# Side-chain changes in a minibinder against elongation factor P-like protein

The target, elongation factor P-like protein from Vibrio cholerae serotype O1: MPKASELKKGFAIISNGKTLLIKDIEVTTPGGRGGSKIYKLRCTDLNTGARVDERYKSDDVLDTVEMNKRPISFSYIDGDEYVFMNNDDYTPYNFKKDEIEDELLFITEEIQGMSVVLVDGEAVAIELPSSVEMVIEETDPSIKGASASSRTKPARMPTGLVVQVPEYIATGDRIVINTAERKFMNRA

The starting binder, 68 residues long: SEYEEKVMRFYAFVEEVARRLTLSPEAEELLRQIRALVAQGKFAQAEATMPQFMAVLKSDKRPLLYNQ

Backbone model:
């Protein structure tokens, strides 16, 4: 089991029954020269997405988990379960609709670059690619020359996802969407 | 063997998909080929064919993903 001083961004730890992904590590030395180092971990709870901050001394021993990502593709729906297949070894991973409701807003038949997040060999989440392309199902009519305006309008995707887009965007346009921020990036 | 286990996992997956879906004639033909190759122990040829089956299914299923 590693010490806090051995942790790196991207490691997963178990604290208070939660699986936490380390997003950032800040090291401080309270009391200045000669003080013990304090490792401040900014984490994301992998089950809830909530920010969780943890702090440890250098020699504190942490309960870590092996966290692996494997490329996957969506395959089929079985009742309320979405089945994904490991692209390399064909292992199936099943998720109930309510476990991946937010991710499903970005998942199209065309999506590339999805991964399953494995913690101790168990599938716990789907990681979306950083961006996806979608064709707008419905938005207000476009306004040419409106690129000087910062005003936006809602656009609905076939998946039910709604994002704010510039007024020059029209129904049927293919756009690039940032999946983490749920924001329009550019026309594809 | 590890390789044969990998192929049989993919084959099991193909069969589960086939059981749950109404297959197009193209998908049905590929499934028949896959079944024959597996039955003959031609695992390399089966592995090469199964992605074609999955690609046909994705093409056939495109509208269904959004109707869930």

The target site centres on strands bearing aromatic Phe74, Tyr76, Tyr82 and Tyr90, nonpolar Met85 and acidic Asp78. Nearby loops add the acidic Asp88, Asp89 and Glu109. Every structure and outcome here reflects a computed prediction of the interface, and none comes from an experiment.

Each variant is made from, and compared with, the best design so far, called the parent sequence. The starting binder cannot be placed on the target with confidence.

1. What do K6V and F10M in helix 1 do alongside E47V in helix 3? They are predicted to be neutral, and the variant fares as poorly as the start. Two charges and an aromatic ring are gone, but there is no reliable placement from which to read contacts.

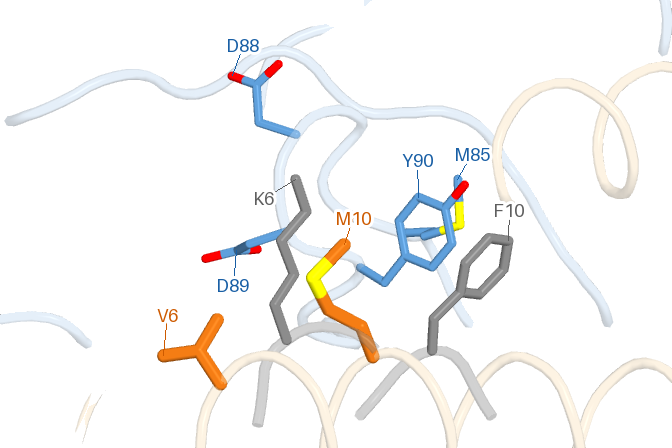
F10M and K6V near target Met85, Asp88, Asp89 and Tyr90, with old side chains gray, new ones orange and target residues blue. The close-ups each come from a single predicted structure, whose polar contacts are dashed; the text follows the consensus of the predictions, so the two can differ.

2. How does the binder fare with K6H and V17F in helix 1 and Q68Y at its tail? It does no better in silico. Three added rings leave its position uncertain, and the parent sequence stays.

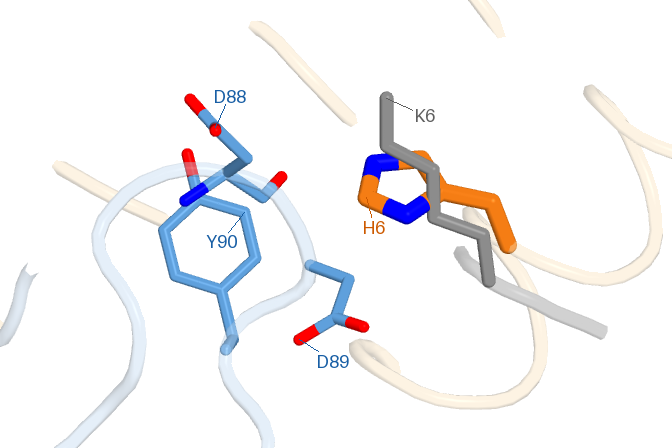
K6H near target Asp88, Asp89 and Tyr90.

3. What follows from F10L and F13A in helix 1 with M54P in helix 3? The modelled interface remains equally poor, so nothing is kept. Two aromatic side chains shrink and a helix gains a proline, but an already poor design may hide any cost.

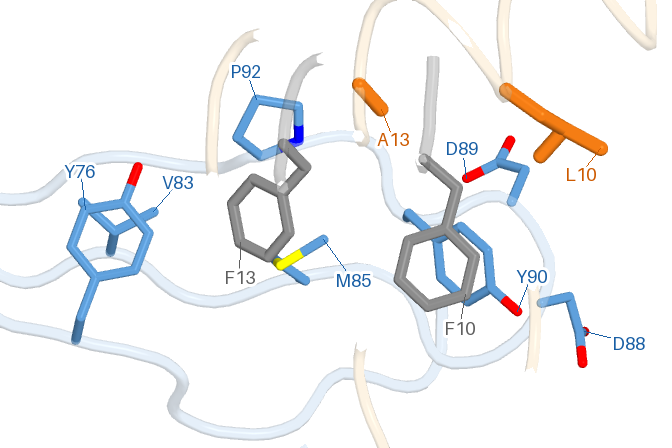
F13A and F10L near target Tyr76, Val83, Met85, Tyr90 and Pro92.

4. Does R20K in helix 1 matter on its own? It is predicted to be neutral and is not adopted. Lysine preserves the positive charge, and the binder still has no settled position.

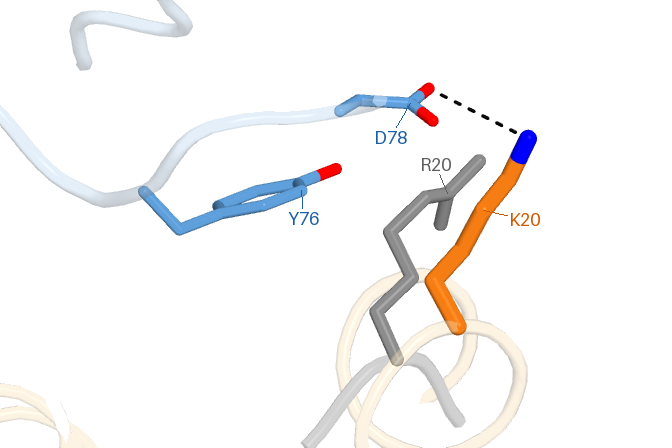
R20K near target Tyr76 and Asp78.

5. What about the same exchange in helix 3, R62K? This variant slightly outperforms the start in silico and becomes the parent sequence. An amine replaces the broader guanidinium group, but neither design is placed reliably, so contacts cannot explain the gain.

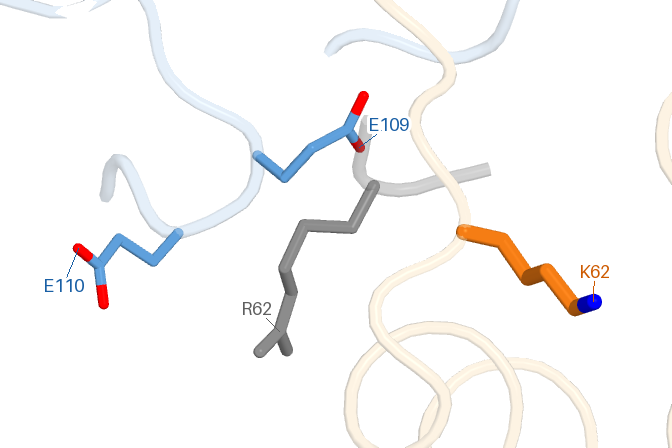
R62K near target Glu109 and Glu110.

6. How do K6I and F10K in helix 1 combine with L57I in helix 3? The modelled interface deteriorates, and the changes are dropped. A positive charge moves about one turn along helix 1, while helix 3 gains a β-branched residue. With the placement uncertain, no single change can be blamed.

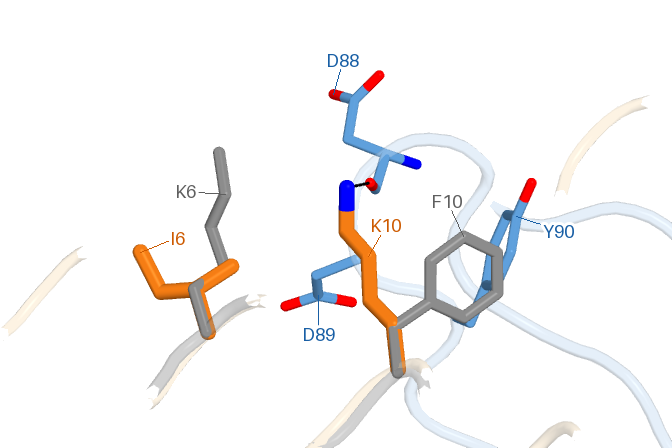
F10K and K6I near target Asp88, Asp89 and Tyr90, with the old binder laid onto the new pose.

7. What does K58R alone do in helix 3? It is predicted to be deleterious, so the parent sequence keeps Lys58. The charge is unchanged, and no dependable contacts account for the loss.

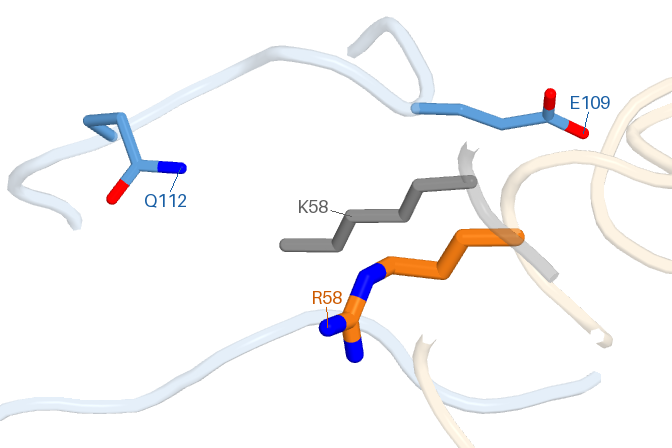
K58R near target Glu109 and Gln112.

8. What if K58R comes with K6R in helix 1 and Q68F at the tail? The variant underperforms in silico and is set aside. Arg58 may contribute, given its result alone, but the binder's position remains unresolved.

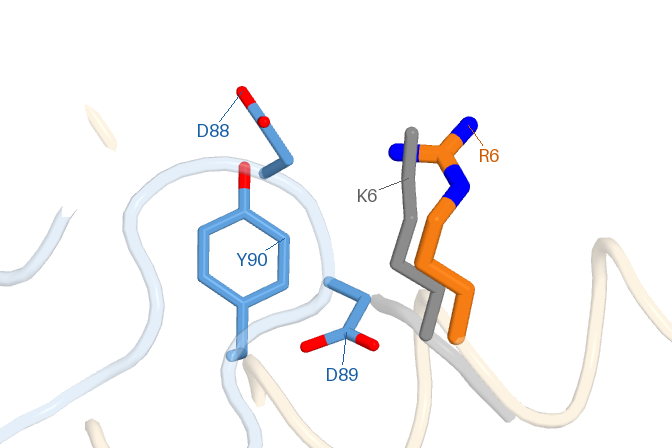
K6R near target Asp88, Asp89 and Tyr90.

9. Where do F13V and R20M in helix 1, with L64Y in helix 3, leave the design? Together they are predicted to be damaging, and none is retained. Helix 1 loses a ring and a charge while helix 3 gains a ring, with no trustworthy contacts to show which matters.

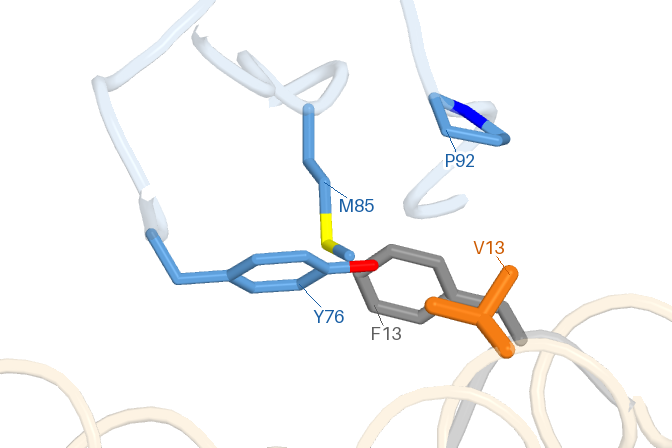
F13V near target Tyr76, Met85 and Pro92, with the old binder overlaid on the new pose.

10. What is the effect of F10I and R20Y in helix 1 plus E47W in helix 3? The modelled interface deteriorates, and the parent sequence stands. Trading two charges for large aromatic groups yields no clear placement, so the cause stays open.

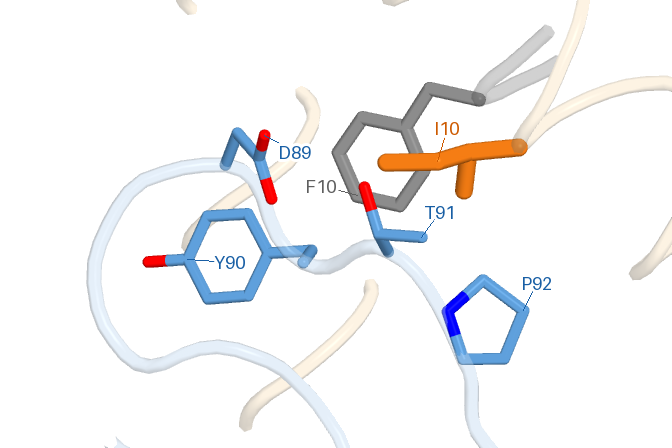
F10I near target Asp89, Tyr90, Thr91 and Pro92, with the old binder superimposed on the new pose.

11. What happens when K6I and F10K in helix 1 accompany the reversion K62R in helix 3? The modelled interface improves greatly, and this becomes the parent sequence. The previously unplaced binder now has a defined position. Its Lys10 hydrogen-bonds to the backbone of target Asp88 and lies against Asp89 and Tyr90, an acidic corner that plausibly suits lysine better than phenylalanine. Binder Arg62 forms a salt bridge with target Glu109, while Ile6 makes no consistent contact.

Only K6I and F10K distinguish this variant from the start, so the pair matters, though neither is tested alone. The same pair underperforms in variant 6, alongside Ile57 and Lys62, which suggests that its value depends on helix 3.

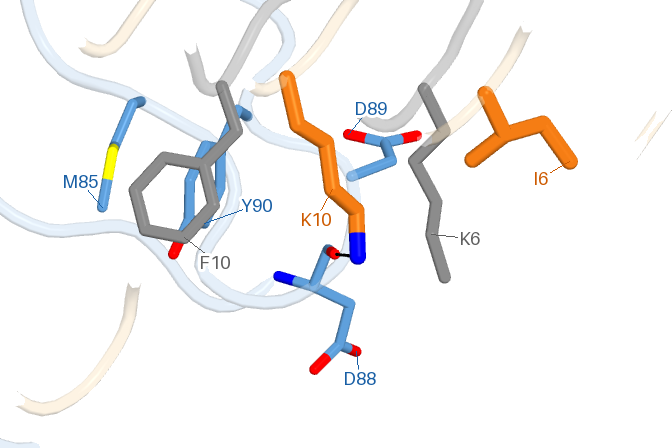
F10K and K6I near target Met85, Asp88, Asp89 and Tyr90.

12. How does the design respond to R20K in helix 1 with K58R and K61Q in helix 3? The set is predicted to be slightly beneficial and is carried forward. Binder Lys20 keeps the salt bridge to target Asp78 but gives up arginine's hydrogen bond and packing with Tyr76. Binder Arg58 rests on target Phe74, whereas the lysine touches Glu109. At position 61, lysine meets target Phe74 and Ser75 and hydrogen-bonds to the Phe74 backbone; glutamine lies against Phe74 and Tyr76 and bonds to the Ile77 backbone.

Elsewhere, binder Leu21 gains contact with target Tyr76, and binder Leu65 with target Tyr82 and Ile107. The binder's Lys10 loses its hydrogen bond, and its Glu16 and Leu64 leave target Tyr76 and Phe74, respectively. Better nonpolar packing may outweigh these losses, but no one change can take the credit.

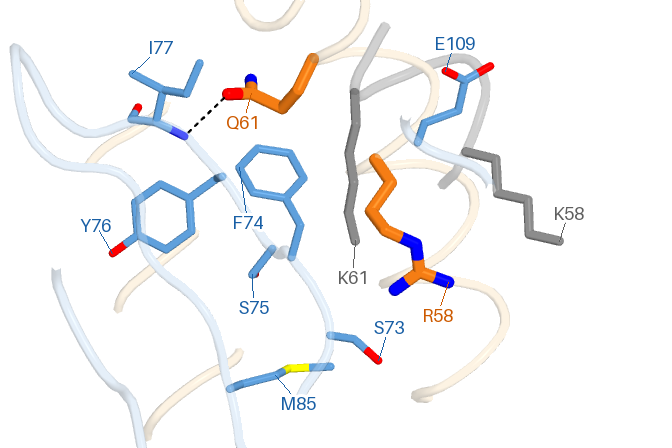
K61Q and K58R near target Phe74, Ser75, Tyr76, Ile77 and Glu109.

13. What comes of K20R in helix 1, L57Q in helix 3 and Q68Y at the tail? They are predicted to be roughly neutral, and the parent sequence stays. Binder Arg20 keeps the salt bridge to target Asp78 and regains contact with Tyr76. Where binder Leu57 only grazes target Ser75 and Tyr76, glutamine hydrogen-bonds to Ser75. Binder Tyr68 retains the backbone bond to target Lys97, adds hydrogen bonds to Gly79 and Tyr82, and also touches Ile77 and Asp80. The binder's Lys10 and Arg58 gain bonds to the target backbone too. These additions bring no clear benefit, perhaps because polar groups must give up water to make them.

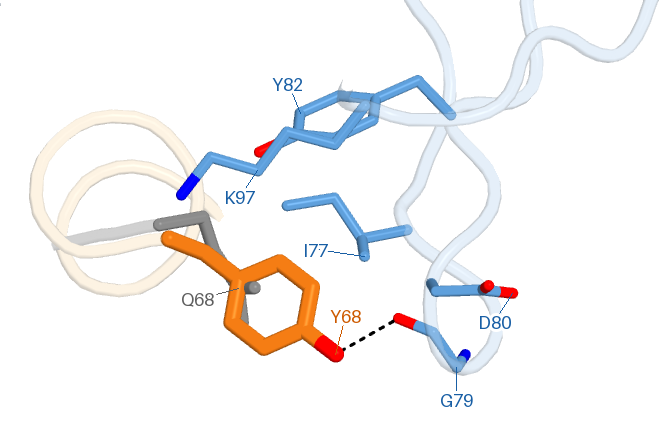
Q68Y near target Ile77, Gly79, Asp80, Tyr82 and Lys97.

14. How does L21V, in the loop after helix 1, fare with Q61F and R62K in helix 3? The changes are predicted to be tolerated, with about the same result, and are not adopted. Valine touches target Tyr76 as leucine does, and lysine preserves arginine's salt bridge to target Glu109. Binder Phe61 lies against target Phe74, Tyr76 and Ile77 but lacks glutamine's hydrogen bond, and binder Leu57 now settles against target Ser75. Added packing may offset the lost bond.

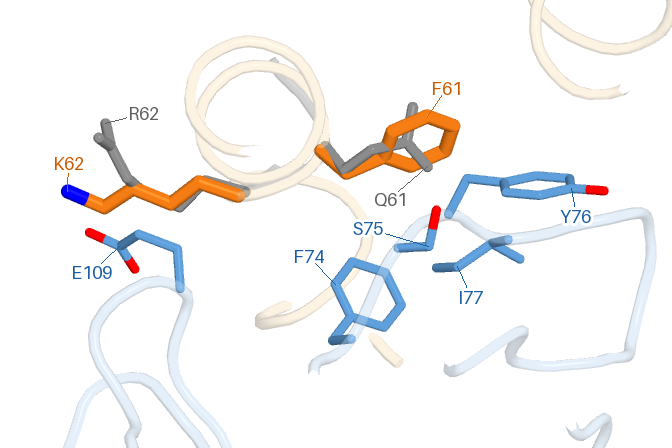
Q61F and R62K near target Phe74, Ser75, Tyr76, Ile77 and Glu109.

The best design is variant 12, which far outperforms the start in silico and has a confidently predicted interface. It carries K6I, F10K, R20K, K58R and K61Q: SEYEEIVMRKYAFVEEVARKLTLSPEAEELLRQIRALVAQGKFAQAEATMPQFMAVLRSDQRPLLYNQ

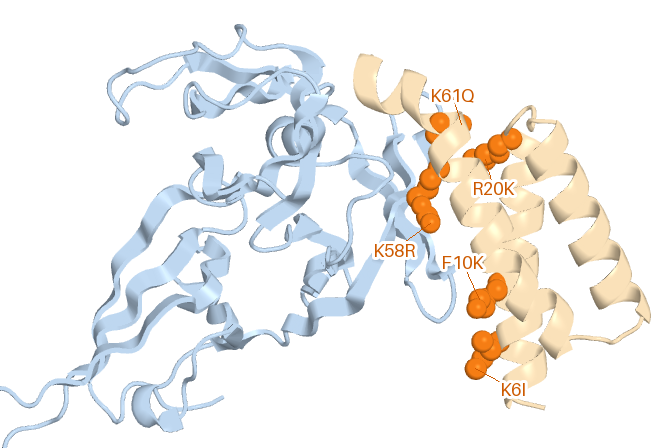
The whole final complex, with the target pale blue, the binder pale orange and side chains that differ from the start as orange spheres.

For this target, the predictions favor a nonpolar core flanked by positive charges. In the core, binder Phe13 spans target Tyr76, Val83, Met85, Tyr90 and Pro92. Binder Val17 and Leu21 cover target Tyr76, and binder Met50 and Met54 meet target Tyr90. The binder's Arg58, Gln61 and Leu65 gather around target Phe74, while its Tyr66 reaches target Pro158 and hydrogen-bonds to Glu109. These roles rest on modelled contacts rather than isolated changes.

At the edges, the favored binder residues are Lys10 beside target Asp89, paired with Ile6, and either lysine or arginine at positions 20 and 62, facing target Asp78 and Glu109. In the combinations tried, position 61 accepts glutamine or phenylalanine, and position 21 leucine or valine. The predictions argue against keeping Lys6 with Phe10, more tentatively against combining Ile57 with Lys62, and against assuming that extra hydrogen bonds make a better design.